Client: The target is an N-acetyltransferase domain-containing protein: MDIRLAEPEDAGWITDIYAPIVEETVISFELTPPSVSEMAERIQTTLETFPWLAAEENGQPLGYAHASSHRARAAYQWSCDVSVYVAPVARRRNVGQRLYIELLEVLKRQGFHNAFAGIALPNVPSVALHERLGFEHLGTYRNVGYKLDAWHDVGWWQKRLSNVSGGLSVPSKPVSD

My starting minibinder is: MSEEVREAARAVIRRWREQPDAPIPISEIRALAAFLRERGRDRSHRRLIAPESHEELARVVEE

The two are predicted to dock like this:
């Protein structure tokens, strides 16, 4: 299994993984899946600041993971959100764990201090994955989104990426280009 | 191989060797990925930012 930076040309297979998740589940809170061209733009834009990783094996796409802005105001620039999606045929092969290990290491080396994950609940496999990787539960937003004719909760998990004891170091000025 | 892509990769490797503990901006990770893509060599499963990979990448860039 090879893990690499994604490219806009990966948008086709990334959309093939993501579109059914948007249409058929609450794992994503998007209501309408992006087009392939919209996904390509998301990959390109994300890579201006954040890693987007692709997993493949013998030319077969297995999954992807990426980070994004946690919140817009500048003081948040050293915090990020993370997401991972695995193709159905690649489940139970630790693809999500392998992607996240690489993603979190890149984010740590970029100088990010915290990673956050919002998980629509219930989602036992995703919660187990995040907690196994050292994310800790912060709390749950109750009935925060409406999708598929129901209200849904979102739980939030956090992992500290920096090793600063007693307080966080002064971060490097640019985490973005 | 574009000379601009090669020169960018050389500059990144030099900085990483000189400052191995400094944060690495995504632009430098992308510059090395672009170089490896243009060479046609498949290093996609390697850790791009691991210290042990710096020497291997330096050899590839200097070829």
């Amino acid at each position: 299994m090879d893990i690499r930076l994604a490219e806009p040309e990966d948008a086709g297979w990334i959309t093939d993984i993501y579109a059914p998740i948007v249409e058929e589940t609450v794992i994503s809170f998007e209501l309408t899946p992006p087009s392939v061209s919209e996904m390509a733009e998301r990959i390109q834009t994300t890579l201006e600041t954040f890693p987007w990783l692709a997993a493949e094996e013998n030319g077969q796409p297995l999954g992807y993971a990426h980070a994004s802005s946690h919140r817009a105001r500048a003081a948040y620039q050293w915090s990020c959100d993370v997401s991972v999606y695995v193709a159905p045929v690649a489940r139970r092969r630790n693809v999500g764990q392998r992607l996240y290990i690489e993603l979190l290491e890149v984010l740590k080396r970029q100088g990010f201090h915290n990673a956050f994950a919002g998980i629509a609940l219930p989602n036992v496999p995703s919660v187990a994955l995040h907690e196994r990787l050292g994310f800790e539960h912060l709390g749950t937003y109750r009935n925060v989104g409406y999708k598929l004719d129901a209200w849904h909760d979102v739980g939030w998990w956090q992992k500290r990426l920096s090793n600063v004891s007693g307080g966080l170091s002064v971060p490097s000025k640019p985490v973005s280009d | 191989m574009s000379e601009e892509v090669r020169e960018a990769a050389r500059a990144v490797i030099r900085r990483w060797r000189e400052q191995p503990d400094a944060p690495i901006p995504i632009s430098e990770i992308r510059a090395l990925a672009a170089f490896l893509r243009e060479r046609g060599r498949d290093r996609s499963h390697r850790r791009l930012i691991a210290p042990e990979s710096h020497e291997e990448l330096a050899r590839v860039v200097e070829e």

How does it sit?

Consultant: It has no reliably modelled position on the target. All structures and binding effects here are predicted, not measured.

Client: The first trial gives the binder threonine in place of Ile29, asparagine in place of Asp42, glutamine in place of Arg47 and methionine in place of Ile49.

Consultant: None has a defined partner. Together the replacements are predicted to destabilize the complex. Placement remains uncertain, so contacts cannot explain why.

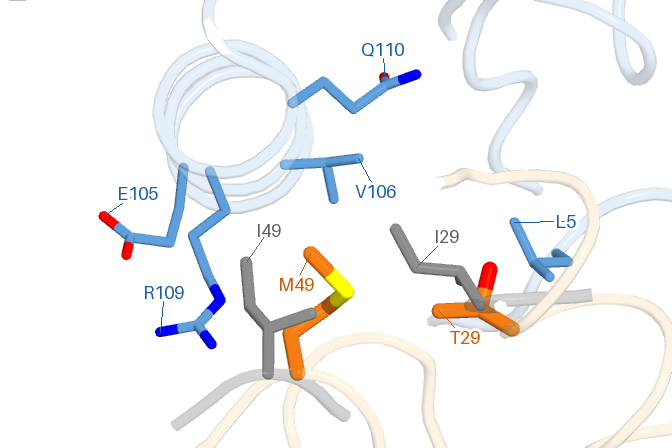
Replacements at binder positions 29 and 49 with target Leu5, Val106 and Arg109; old side chains are gray, new ones orange, target residues blue. Here and below, any dashes link polar atoms that lie close in one sampled model; the discussion ignores those that don't recur across predictions.

Client: What about methionine in place of Ile24, a loop residue without known contacts?

Consultant: Predicted stability hardly changes, and the binder still has no settled position. The starting sequence remains the working design.

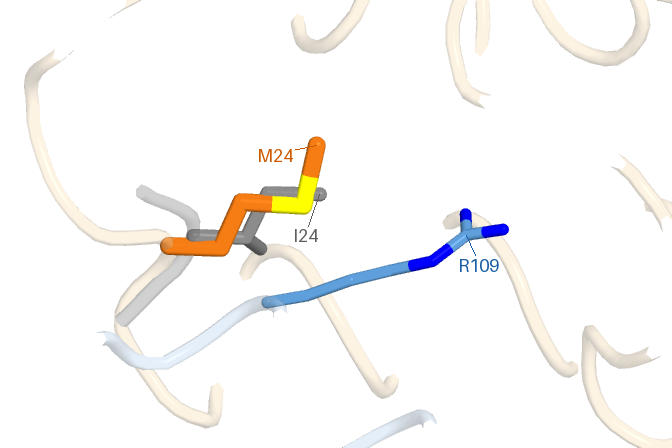
Methionine in place of Ile24, with target Arg109.

Client: And methionine in place of Ile26, in helix 2, also without known contacts?

Consultant: That is predicted to stabilize the complex, and it carries forward. Met26 lies against target Leu5, Glu48, Thr49, Phe50, Pro51 and Gln110. Its flexible, unbranched side chain probably fits this partly nonpolar patch better.

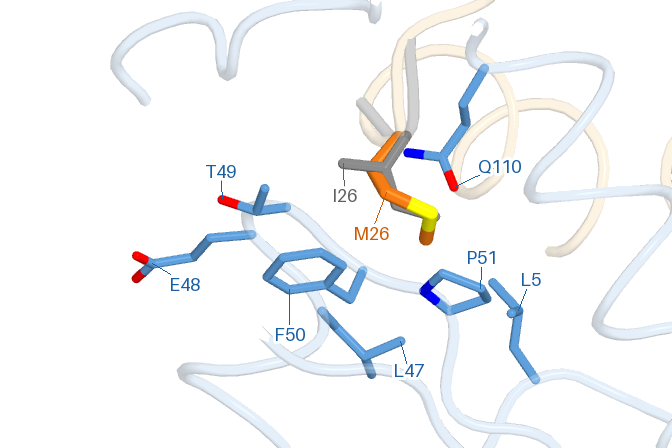
Methionine in place of Ile26, with target Leu5, Phe50 and Pro51.

Client: Next come leucine in place of Pro25 and isoleucine in place of His45.

Consultant: Loop residue Pro25 has no consistent partner, while His45, in helix 3, grazes target Met1 and Arg98. The pair is predicted to stabilize the complex greatly and joins the working design. Ile45 forms a backbone hydrogen bond with target Ile3 and nestles against Ile3, Leu53, Glu102 and Val106. Leu25 only brushes target Val175 and Asp177. Nonpolar burial at 45 plausibly helps, but neither replacement is isolated, and other contacts shift too.

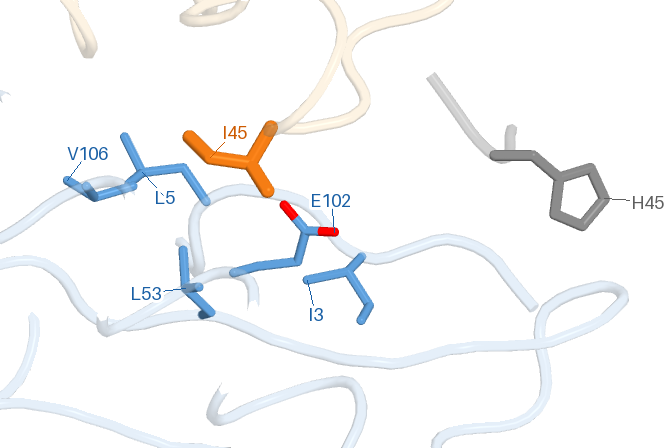
Isoleucine in place of His45, with target Ile3, Leu53 and Val106, the old binder overlaid on the new pose.

Client: Suppose we put valine in place of both Ile24 and Ile45?

Consultant: Ile45 occupies that nonpolar patch; Ile24 contacts target Arg109 and Gln110, bonding backbone to backbone with Arg109. The predicted effect is negligible, and both isoleucines stay. Val24 keeps those contacts. Val45 keeps its backbone bond but now rests on target Arg4, Leu5 and Leu53.

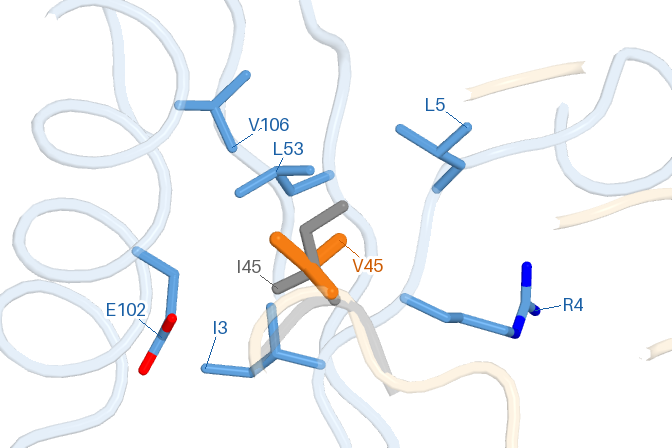
Valine in place of Ile45, with target Ile3, Leu5 and Leu53.

Client: And only valine in place of Ile45, beside target Ile3 and Val106?

Consultant: The complex is predicted to be about as stable, so Ile45 remains. Valine makes the same shift, suggesting that either branched, nonpolar side chain suits this site.

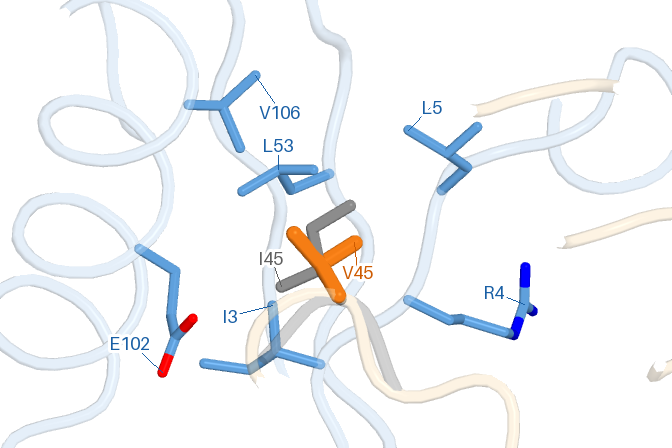
Valine in place of Ile45, with target Arg4, Leu5 and Leu53.

Client: How about lysine in place of Arg17, in helix 1?

Consultant: Arg17 has no regular target partner. No real change is predicted, and arginine stays. Lysine keeps the charge and likewise finds no partner.

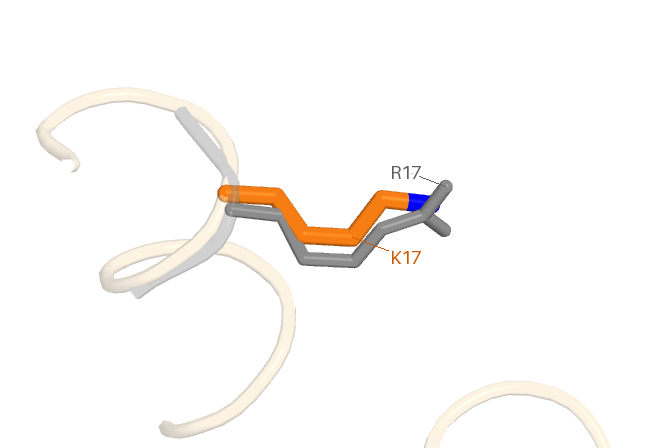
Lysine in place of Arg17, with no target residue nearby.

Client: Now take leucine in place of Ile24, glycine in place of Met26, leucine in place of Ile45 and asparagine in place of Ile49.

Consultant: All four contact the target, Ile49 at Glu105, Val106 and Arg109. This trial is predicted to destabilize the complex severely and is dropped. No dependable placement survives. Glycine removes Met26's side chain and asparagine makes a nonpolar contact polar, both plausible but unseparated causes.

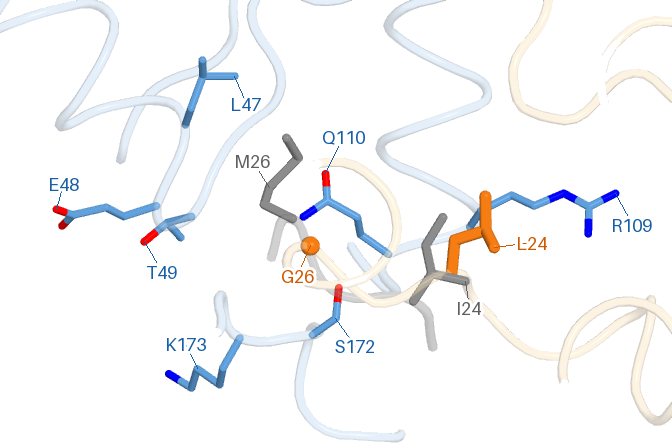
Glycine in place of Met26 and leucine in place of Ile24, with target Leu47, Thr49 and Arg109.

Client: What of tyrosine in place of Pro23 and glutamine in place of Ile24?

Consultant: Pro23 rests on target Gln110 and Ser172, next to Ile24's bond with target Arg109. A large destabilization is predicted, so both originals stay. The binder's position becomes uncertain; perhaps this loop needs proline's rigidity, nonpolar packing at 24, or both.

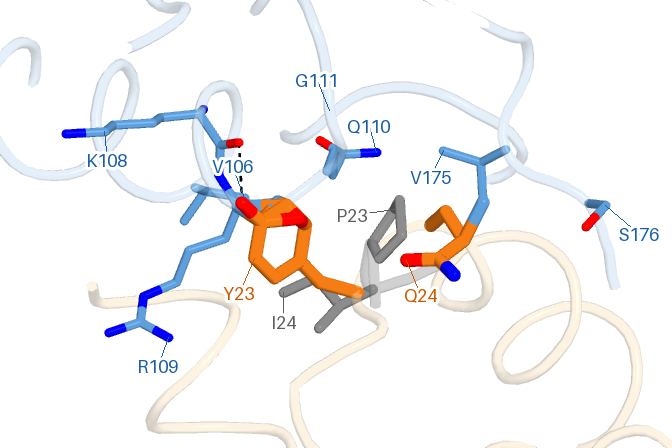
Tyrosine in place of Pro23 and glutamine in place of Ile24, with target Arg109 and Gln110.

Client: Another trial has leucine in place of Trp16, serine in place of Ala33, lysine in place of Arg37 and leucine in place of Ser44.

Consultant: Trp16 has no consistent partner. Ala33 and Ser44 skim target Leu5 and Ile3 respectively, and Arg37 forms a salt bridge with target Glu7. The set is predicted to stabilize the complex and enters the working design. Lys37 preserves the bridge, positions 16 and 33 gain no contacts, and Leu44 leans on target Asp2. That added packing may help, though credit belongs to the group.

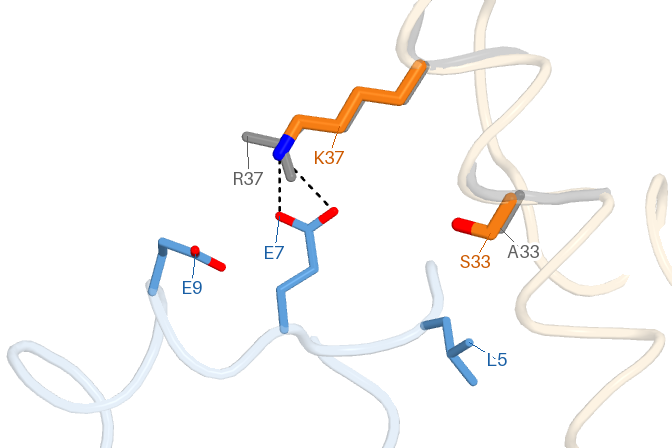
Lysine in place of Arg37 and serine in place of Ala33, with target Leu5 and Glu7.

Client: And glutamate in place of Gln19, a loop residue clear of the target?

Consultant: Predicted stability is essentially level, and Gln19 stays. The added charge has no steady partner either.

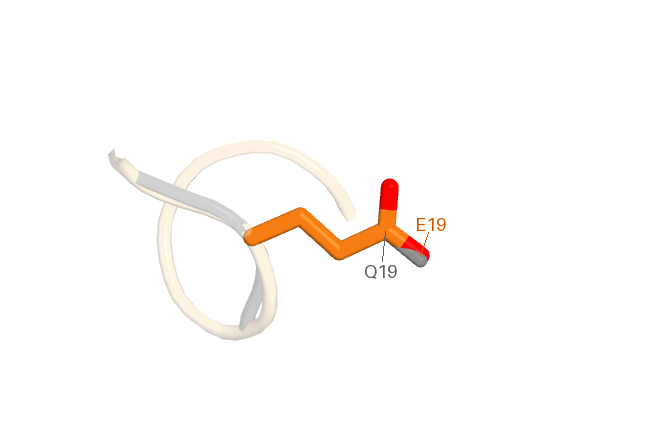
Glutamate in place of Gln19, with no target residue nearby.

Client: Consider alanine in place of Leu16, aspartate in place of Ile24, alanine in place of Leu25 and phenylalanine in place of Ile45.

Consultant: Leu16 and Leu25 make little or no contact, whereas both isoleucines sit in the interface. These replacements are predicted to destabilize the complex sharply and are discarded. The placement is no longer reliable. Aspartate may be too polar for 24, or phenylalanine too bulky for 45.

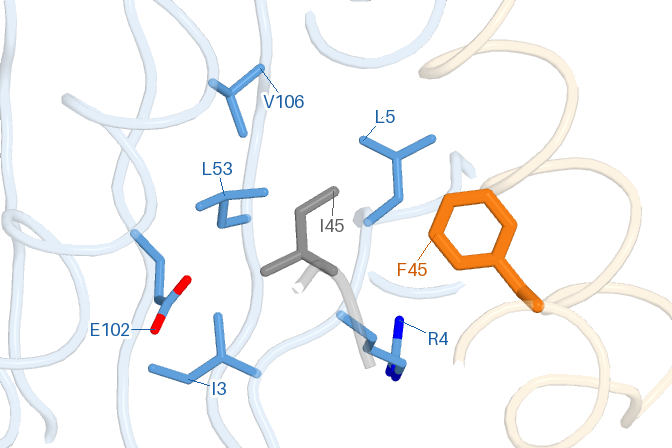
Phenylalanine in place of Ile45, overlaid on the earlier pose, with target Ile3, Leu53 and Val106.

Client: What about aspartate in place of Ile24, phenylalanine in place of Ser33, leucine in place of Ile49 and tyrosine in place of His54?

Consultant: Ile24 holds target Arg109, and Ile49 meets target Glu105 and Val106. Ser33 and helix 4's His54 just reach target Leu5 and Arg109 respectively. The prediction is a much less stable complex with no clear arrangement, so nothing carries forward. Asp24 is again a suspect, though the new rings could also crowd the interface.

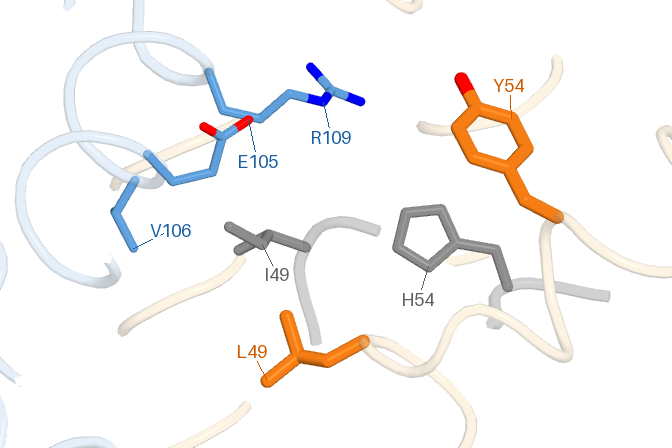
Leucine in place of Ile49 and tyrosine in place of His54, overlaid on the earlier pose, with target Val106 and Arg109.

Client: And glutamate in place of Arg14, in helix 1?

Consultant: Arg14 lacks a lasting target contact. Reversing its charge leaves predicted stability much the same, probably because glutamate lacks one too. Arg14 stays.

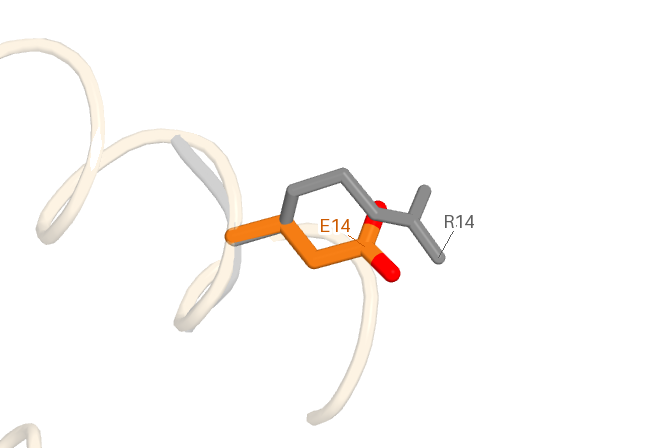
Glutamate in place of Arg14, with no target residue nearby.

Client: How do arginine in place of His54 and leucine in place of Val60 fare?

Consultant: His54 grazes target Arg109; Val60 has no partner. They are predicted neither to stabilize nor to destabilize the complex appreciably, and are not kept. Arg54 brings a like charge near target Arg109, perhaps offset by binder Ile49 and Pro51 gaining contact there.

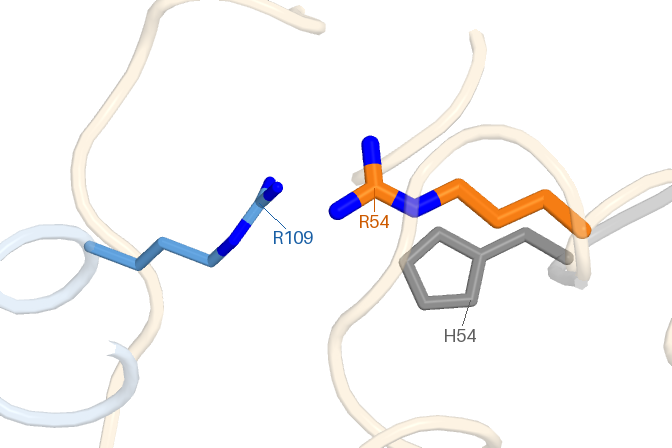
Arginine in place of His54, with target Arg109.

Client: Then there is tyrosine in place of Ala22, alanine in place of Ile24, asparagine in place of Arg30 and serine in place of Ile45.

Consultant: Ala22's backbone bonds to target Arg109. Arg30 lies on target Leu5 and Leu47, bonding to the latter's backbone, and both isoleucines supply packing. The combination is predicted to destabilize the complex heavily and is set aside. No trustworthy placement remains, possibly because three contacting side chains shrink at once.

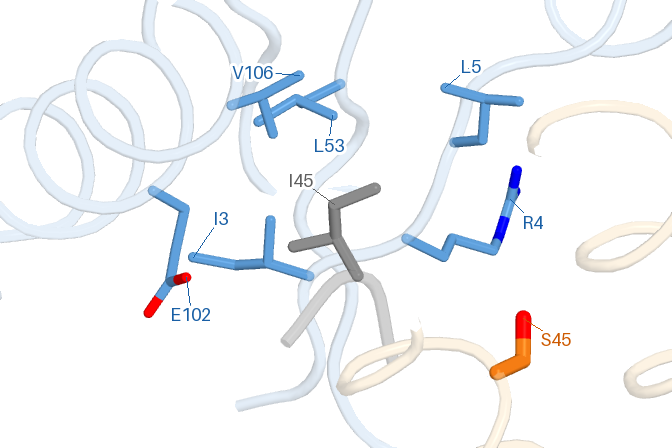
Serine in place of Ile45, overlaid on the earlier pose, with target Ile3, Leu53 and Val106.

Client: Which design comes out best?

Consultant: The one carrying Leu16, Leu25, Met26, Ser33, Lys37, Leu44 and Ile45. It has a confidently modelled interface and is predicted to form a far more stable complex than the start: MSEEVREAARAVIRRLREQPDAPILMSEIRALSAFLKERGRDRLIRRLIAPESHEELARVVEE

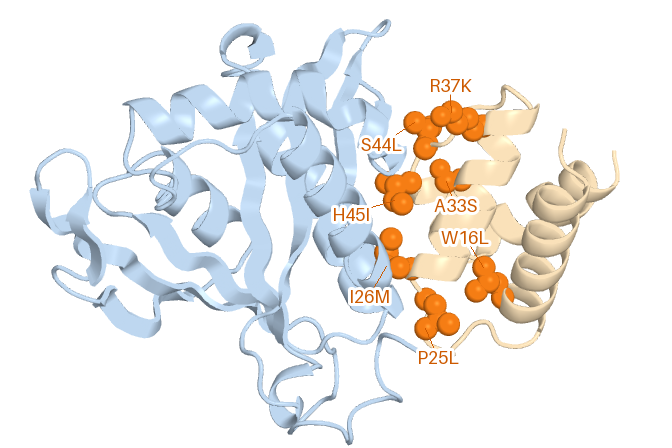
The final complex, target pale blue and binder pale orange, with changed side chains as orange spheres.

Client: So what does this target want?

Consultant: The predictions favor nonpolar packing backed by backbone hydrogen bonds. Methionine at binder position 26, the only gain traced to one replacement, covers the target's Leu5, Phe50 and Pro51. Isoleucine or valine suits 45, by target Ile3 and Leu53, and 24, by target Arg109. Binder Pro23, Arg30 and Ile49 extend the packing, while Lys37 and Arg43 pair with target Glu7, and Arg46 with target Glu102.

Binder positions 14, 17 and 19 appear tolerant. The predictions argue against tiny or polar side chains at 24 and 45, glycine at 26 and added rings at the interface, although those replacements appear only in combinations.